The starting design was a 123-residue nanobody (VHH) set against a HicB-like antitoxin domain-containing protein from Bacteroidota.

Target sequence: MTITAIIEQGEDGWLVGQLKEFPAVIDQGKTVEELKQNLLAGLQFYLEVQADLTTQEYAGRTYTQESLVA

Starting nanobody: QVKLEESGGGSVQAGGSLRLSCAASGHTDSIVAMGWFRQVPGKEREGVARILPSEDLAWYADSVRDRFTISQDNAKNTVYLQMNSLKLEDTAIYYCTLLQSSDDTDVPFRLVWGQGTQVTVSS

Predicted structure:
């Protein structure tokens, strides 16, 4: 799966980016490389929170977990 | 819009303590999670701690477990990171982050970052 950053020129030399596949993830940076790193950190937080919420739906229930590698 | 302001950073000797604060201002309803990341220059940001207040849930990275505590004020607009037994390797810029749900059907969630606060641990 490819994750895509949509990048625009912001103010005062800043770049602004948003993940196409995860619209909640928006950030800025002075370089494309900095912006990509910031967006990836934001994606990590977003996914970890969503995973926590999903796991909490199973609180008190019997279940197993298996890892998938795509 | 929500804005985050970190404070409480500074210099401390190894073994010491610091308390970081992150205040959310602006349109602060429907906060799903708040958390802390840290970054050493030239390295990627790493997750430190997060709190999901409606779930009464806190998470910590293994490297800080038992030394750091994340908490919120009663209004749930300010998150704190109590950092005890600080080590040299805890030196970093600490960033606050927040995930907020939205009524906007095109953007149901919004992620916000603070500007960062420096923590320096010396021997």
């Amino acid at each position: 799966m490819t994750i895509t950053a949509i990048i625009e020129q912001g103010e005062d030399g800043w770049l602004v980016g948003q993940l196409k596949e995860f619209p909640a993830v928006i950030d800025q940076g002075k370089t494309v490389e900095e912006l990509k790193q910031n967006l990836l950190a934001g994606l990590q937080f977003y996914l970890e929170v969503q995973a926590d919420l999903t796991t909490q739906e199973y609180a008190g229930r019997t279940y197993t977990q298996e890892s998938l590698v795509a | 819009q929500v804005k985050l302001e970190e404070s409480g950073g500074g210099s401390v000797q190894a073994g010491g303590s610091l308390r970081l604060s992150c205040a959310a201002s602006g349109h602060t309803d429907s906060i799903v999670a708040m958390g802390w990341f840290r970054q050493v220059p030239g390295k990627e940001r790493e997750g430190v701690a997060r709190i999901l207040p409606s779930e009464d849930l806190a998470w910590y990275a293994d490297s800080v477990r038992d030394r750091f505590t994340i908490s919120q004020d009663n209004a749930k607009n300010t998150v704190y990171l109590q950092m005890n037994s600080l080590k040299l390797e805890d030196t970093a810029i600490y960033y606050c982050t927040l995930l907020q749900s939205s009524d906007d059907t095109d953007v149901p969630f919004r992620l916000v970052w603070g500007q960062g606060t420096q923590v320096t641990v010396s021997s």

Residues are numbered sequentially along each chain, not by an antibody scheme. All structures and binding outcomes here were computed, and none was measured in an assay.

The nanobody lay along a target helix. Its Ala33, Phe37, Thr97, Leu99, Phe109 and Leu111 covered a patch formed by target Phe45, Tyr46 and Val49. In CDR2, Arg50 made salt bridges with target Glu48 and Asp52, while framework Trp113 hydrogen-bonded to Asp27 on a neighbouring target strand. Each step mutated the best nanobody so far, the incumbent.

## Step 1: F109L

Phe109 in CDR3 packed against target Tyr46. Modelling F109L suggested poorer binding. Leucine still reached Tyr46, but probably offered its ring less surface than phenylalanine had.

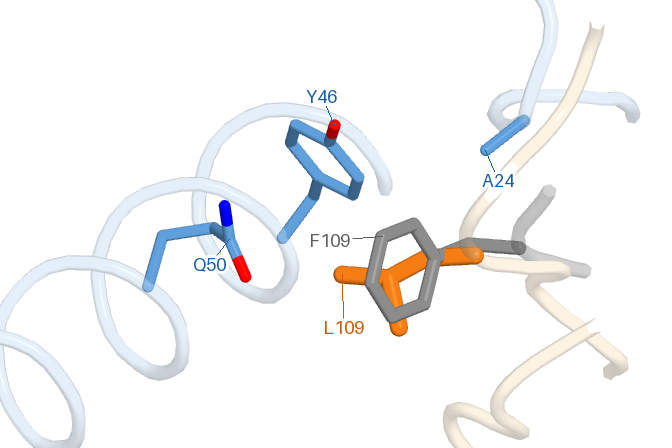
F109L near target Ala24, Tyr46 and Gln50, with the old side chain gray, the new one orange and target residues blue. The close-ups each come from a single predicted structure, whose polar contacts are dashed; a bond that most other predictions lack is treated as absent in the text.

## Step 2: A33G + G35S

In CDR1, Ala33 touched target Phe45 and Val49, and Gly35 grazed Phe45. The predicted outcome of A33G + G35S was a steep decline, with no reliable placement of the binder. Either the lost methyl group or the added hydroxyl could have disturbed this nonpolar patch.

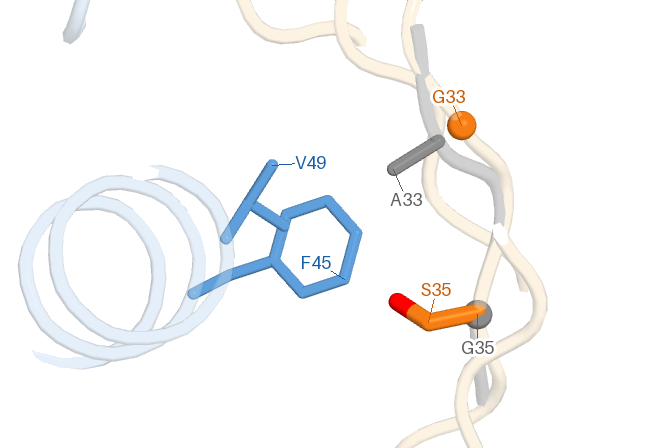
A33G + G35S laid onto the earlier pose, beside target Phe45 and Val49.

## Step 3: L57P

Leu57 in CDR2 rested on target Asp52 and Gln56. Predicted binding by the L57P variant trailed that of the incumbent. Proline made no lasting contact and may have reshaped the loop. Binder Ser54 and Asp56 gained hydrogen bonds to target Gln56, but binder Ala33, Phe37 and Glu55 each lost packing.

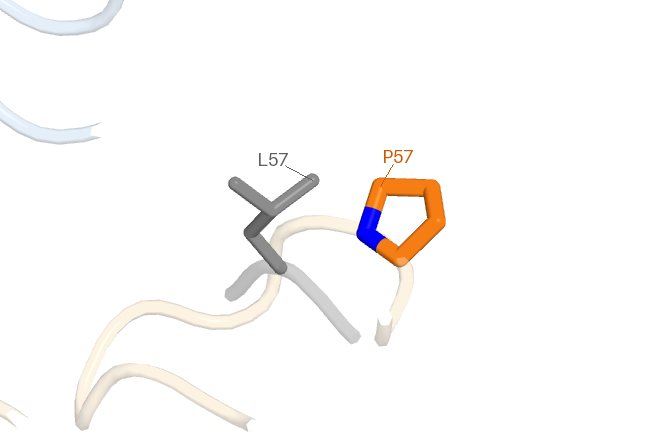
L57P, with the old binder laid onto the new pose and no target residue close enough to draw.

## Step 4: P53L + S101P

Neither Pro53 in CDR2 nor Ser101 in CDR3 touched the target consistently. Modelling P53L + S101P suggested better binding, and this variant became the incumbent. The new residues also stayed off the target, and some packing elsewhere was lost, so contacts did not explain the gain. One or both mutations may have altered loop shape.

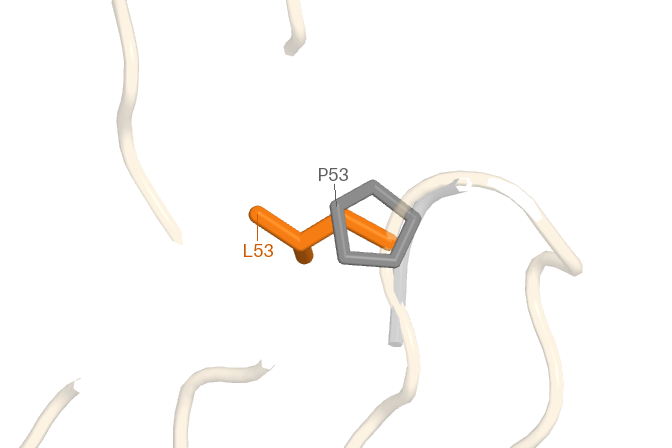
P53L, with no target residue close enough to draw.

## Step 5: R50Y

Binder Arg50 packed against target Phe45 and Glu48 and formed salt bridges with Glu48 and Asp52. The computed outcome of R50Y was a large decline, leaving the pose uncertain. A neutral ring presumably could not replace a positive charge between two carboxylates.

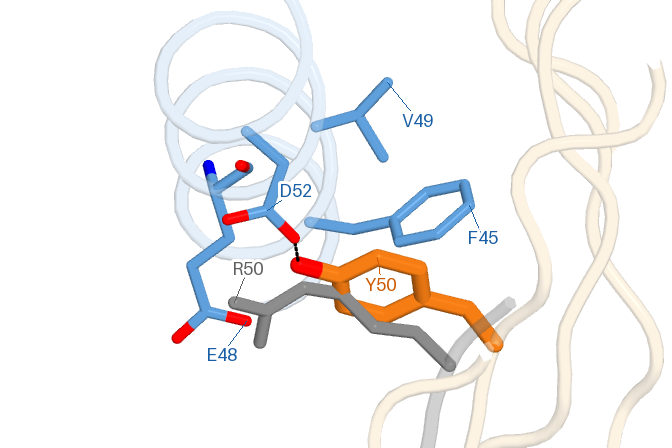
R50Y beside target Phe45, Glu48, Val49 and Asp52.

## Step 6: F109Y + L111D

In CDR3, Phe109 touched target Tyr46, and Leu111 now lay mainly on target Gly42. Predicted binding by F109Y + L111D fell far behind the incumbent's, and no dependable pose emerged. Aspartate near the target's Asp27 was a plausible cause, although the two mutations were not separated.

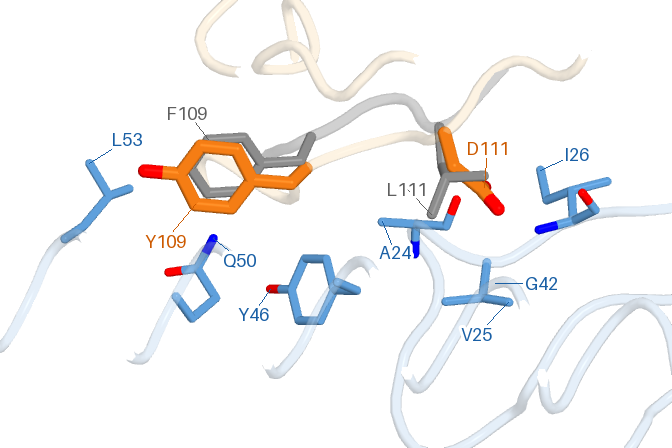
F109Y + L111D laid onto the earlier pose, near target Ile26, Gly42 and Tyr46.

## Step 7: L57I + L111F

Binder Leu57 contacted target Gln56, and Leu111 contacted target Gly42. Modelling L57I + L111F suggested poorer binding. Both contacts survived and Phe111 also reached target Phe45, but binder Trp113 lost its packing on Gly42. The ring may have crowded its neighbour, or isoleucine may have suited CDR2 less well.

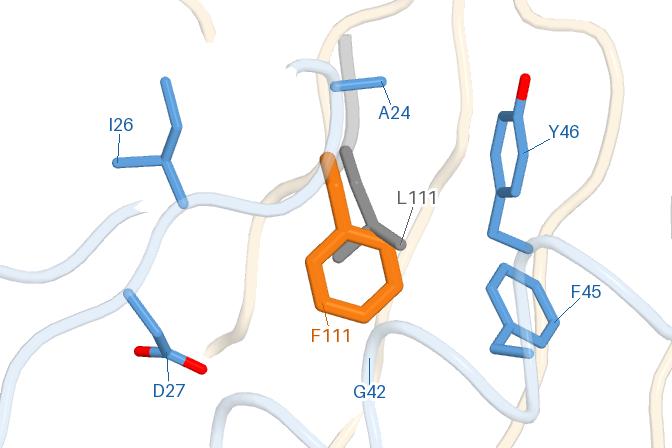
L111F among target Asp27, Gly42, Phe45 and Tyr46.

## Step 8: L99P

Leu99 in CDR3 packed against target Tyr46 and Val49. The predicted outcome of L99P was a sharp decline, without a convincing pose. Proline probably both shortened the hydrophobic reach and distorted the backbone at the base of the loop.

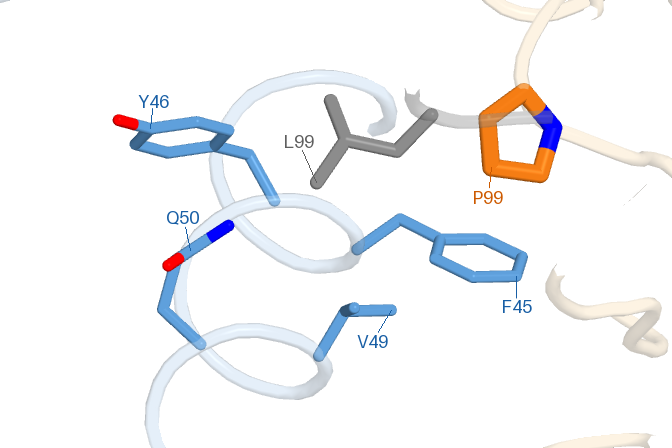
L99P facing target Phe45, Tyr46 and Val49.

## Step 9: L99Y

The same leucine, on target Tyr46 and Val49, was next replaced by tyrosine. Predicted binding by L99Y trailed the incumbent's by a wide margin. Yet Tyr99 kept both contacts, reached target Phe45 and hydrogen-bonded to target Gln50. The contacts did not account for the result; perhaps the site fitted leucine too closely to accept a ring without strain.

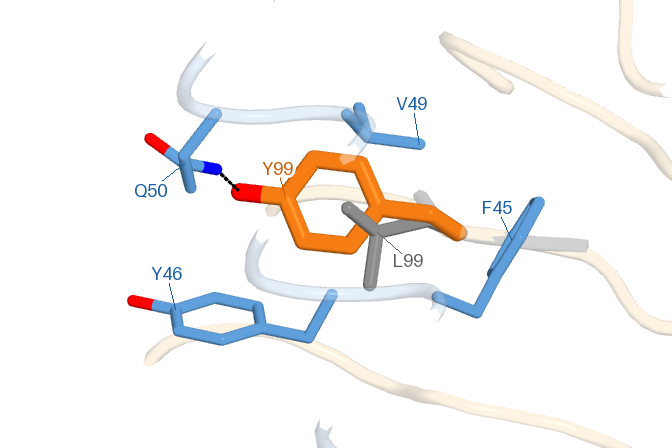
L99Y beside target Phe45, Tyr46, Val49 and Gln50.

## Step 10: R50F

Binder Arg50 still bridged target Glu48 and Asp52. Modelling R50F suggested much poorer binding, and the binder could not be placed with confidence. As with tyrosine, the likely problem was an uncharged ring facing two acids.

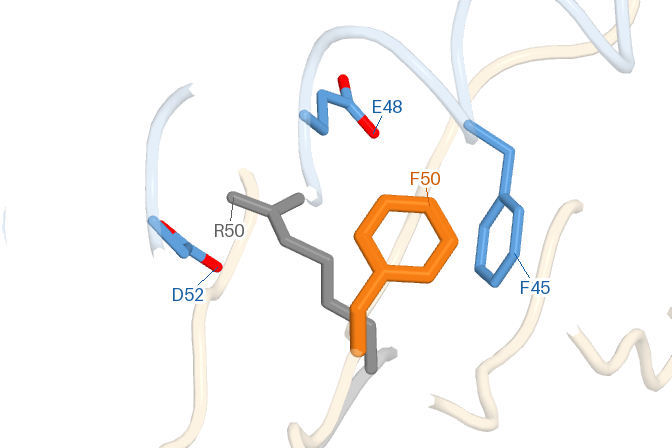
R50F near target Phe45, Glu48 and Asp52.

## Step 11: E55A + L111S

Glu55 in CDR2 leaned on target Gln56, and Leu111 covered target Gly42. The computed outcome of E55A + L111S was a large decline. Ala55 only brushed Gln56, while Ser111 traded packing for a hydrogen bond to target Asp27. That bond apparently could not make up for shrinking two side chains.

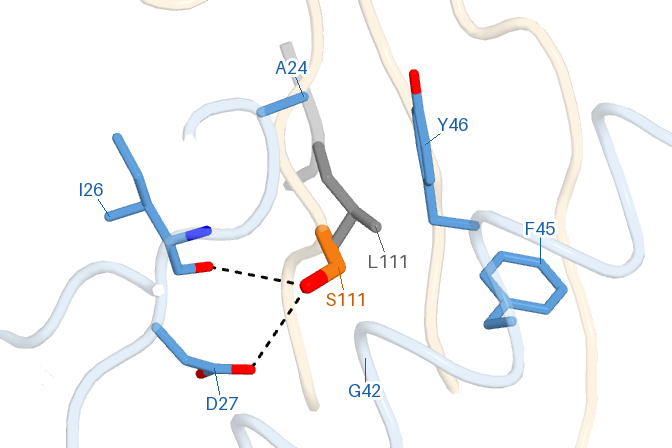
L111S near target Ile26, Asp27 and Gly42.

## Step 12: L98R

Leu98 in CDR3 made only glancing contact with target Phe45. Predicted binding by L98R fell below the incumbent's. Arginine found no steady partner on the target. Binder Leu111 gained contacts with target Ala24 and Val25 while Phe109 lost target Tyr46, suggesting that the loop had shifted.

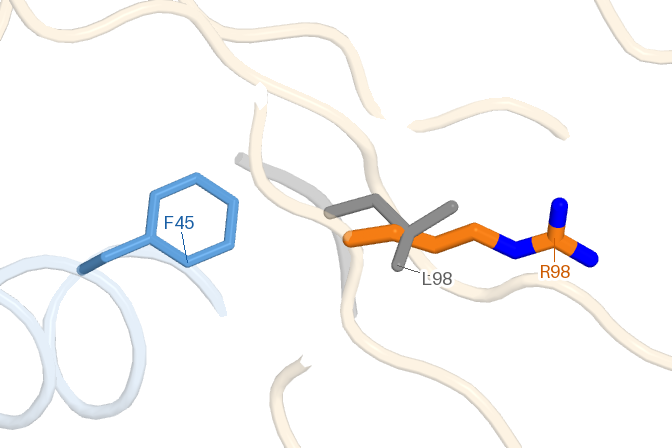
L98R near target Phe45.

## Step 13: R110G

Arg110 in CDR3 scarcely touched target Ala24. Modelling R110G suggested poorer binding. The contacts were essentially unchanged and offered no explanation, though glycine may have loosened the loop between two contact residues.

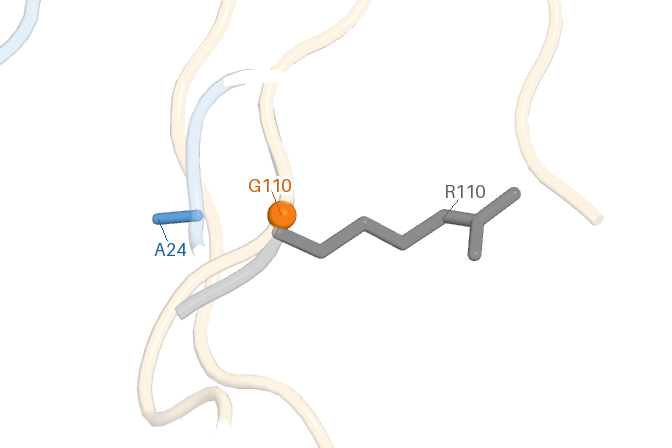
R110G near target Ala24.

## Step 14: R50K

Binder Arg50, paired with target Glu48 and Asp52, was changed to the other strongly basic residue. The predicted outcome of R50K was a decline, though a milder one than with either ring. Lysine kept both salt bridges and the packing. Charge therefore seemed to matter most, with arginine's broad guanidinium group perhaps spanning the two acids better.

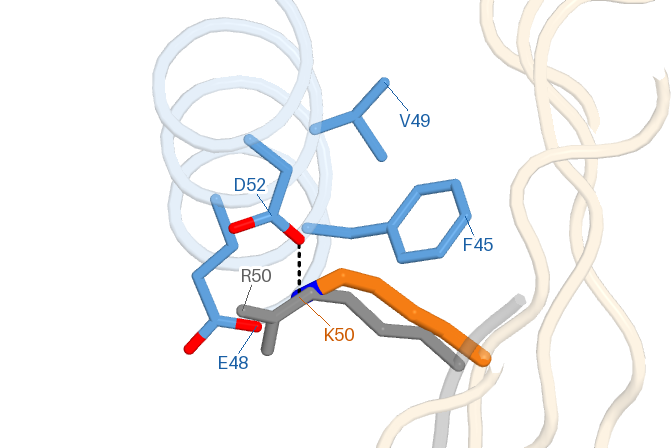
R50K beside target Phe45, Glu48 and Asp52.

## Step 15: T105S + L111Y

In CDR3, Thr105 had no stable target contact, and Leu111 sat on target Gly42. Predicted binding by T105S + L111Y surpassed that of the incumbent, which it replaced. Ser105 stayed clear of the target. Tyr111 packed against target Val25, Asp27 and Gly42 and hydrogen-bonded to both Asp27 and the Ile26 backbone. These links between helix and strand made tyrosine the likelier contributor, though it was not tested alone.

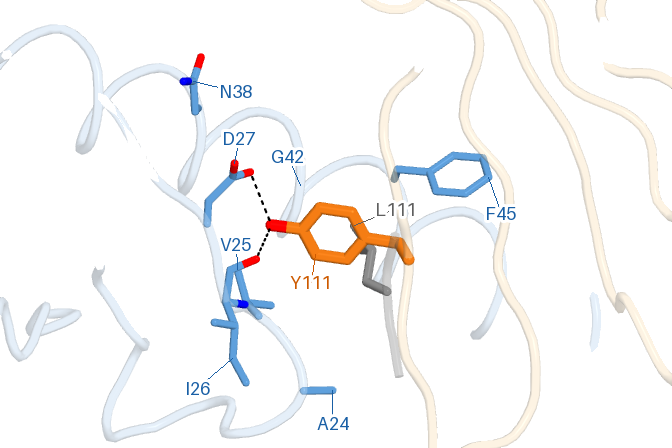
L111Y among target Val25, Ile26, Asp27 and Gly42.

## Step 16: L57Q + Y111F

Binder Leu57 packed on target Gln56, while Tyr111 held its hydrogen bonds to target Ile26 and Asp27. Modelling L57Q + Y111F suggested much poorer binding. Phe111 filled the same site but made neither bond, and Gln57 hardly reached target Gln56. This was consistent with a role for the tyrosine hydroxyl, although the CDR2 mutation could have shared the cost.

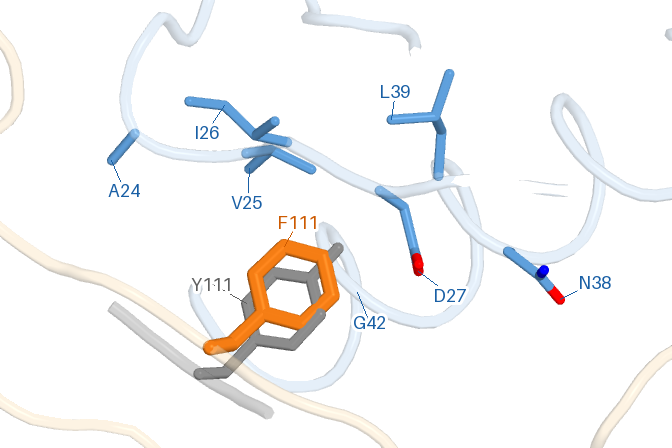
Y111F among target Val25, Ile26, Asp27 and Gly42.

## Step 17: F109W

Binder Phe109 still lay against target Tyr46. The predicted outcome of F109W was an improvement, and the mutation was carried forward. Tryptophan kept that contact and extended to target Gln50. Together with the earlier leucine result, this suggested that the site rewarded a broad aromatic surface.

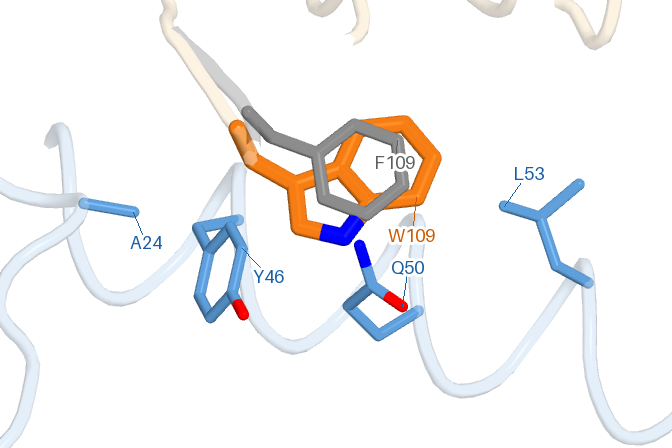
F109W near target Tyr46, Gln50 and Leu53.

## Step 18: T97I

Thr97, at the start of CDR3, packed against target Phe45. Predicted binding by T97I exceeded the incumbent's, so this mutation was also kept. Isoleucine touched the same residue. It preserved threonine's branched shape while replacing the hydroxyl with hydrocarbon, probably a better match for the phenyl ring.

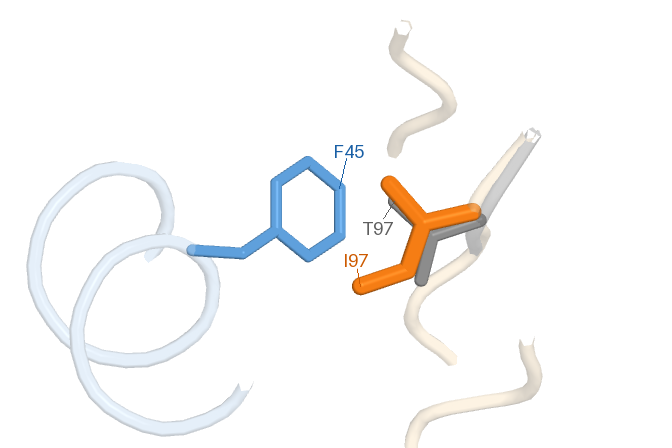
T97I against target Phe45.

## Step 19: W109E

Binder Trp109 covered target Tyr46 and Gln50. Modelling W109E suggested poorer binding. Glutamate hydrogen-bonded to Gln50 but gave up the packing, and binder Leu99 lost contact with target Phe45. One polar bond seemed a poor exchange for the indole surface.

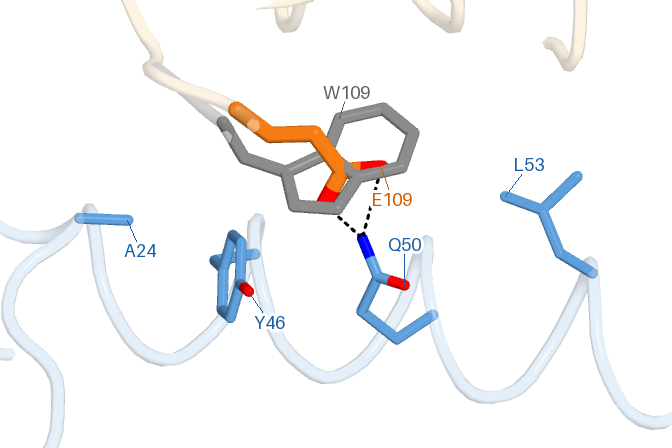
W109E near target Tyr46, Gln50 and Leu53.

## The resulting design and its interface

The best design came from step 18 and carried P53L + T97I + S101P + T105S + F109W + L111Y. It was predicted to bind far better than the start, with a confidently modelled interface.

Final nanobody: QVKLEESGGGSVQAGGSLRLSCAASGHTDSIVAMGWFRQVPGKEREGVARILLSEDLAWYADSVRDRFTISQDNAKNTVYLQMNSLKLEDTAIYYCILLQPSDDSDVPWRYVWGQGTQVTVSS

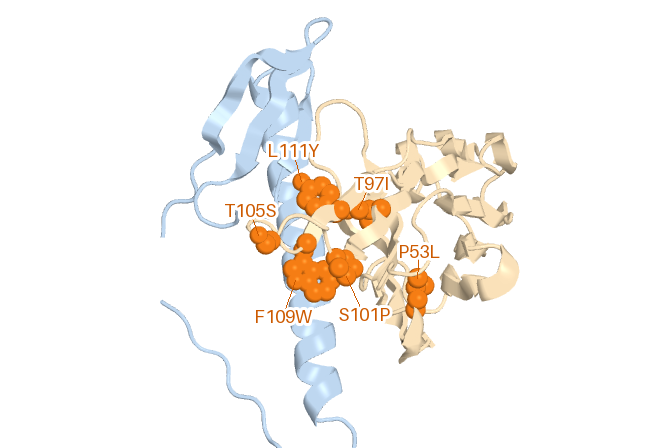
The final complex, with the target pale blue, the binder pale orange and side chains that differ from the start as orange spheres.

The predictions favored a closely fitted nonpolar cover for target Phe45, Tyr46 and Val49: isoleucine at binder position 97, leucine at 99 and tryptophan at 109, supported by Ala33 and Phe37. On one side, target Glu48 and Asp52 called for a positive charge at binder position 50, preferably arginine. On the other, the favored designs had tyrosine at binder position 111, lying over target Gly42 and hydrogen-bonding to Ile26 and Asp27, with binder Trp113 also engaging Asp27.

The predictions disfavored aromatic rings at binder position 50, proline at 57 or 99, tyrosine at 99, and leucine or glutamate at 109. Variants with serine, aspartate or phenylalanine at 111 also fared worse, though always alongside a second mutation. Binder Leu98 and Arg110 were better retained despite their marginal contacts. Across the series, a new hydrogen bond was associated with better predicted binding only when the side chain also fitted and packed well.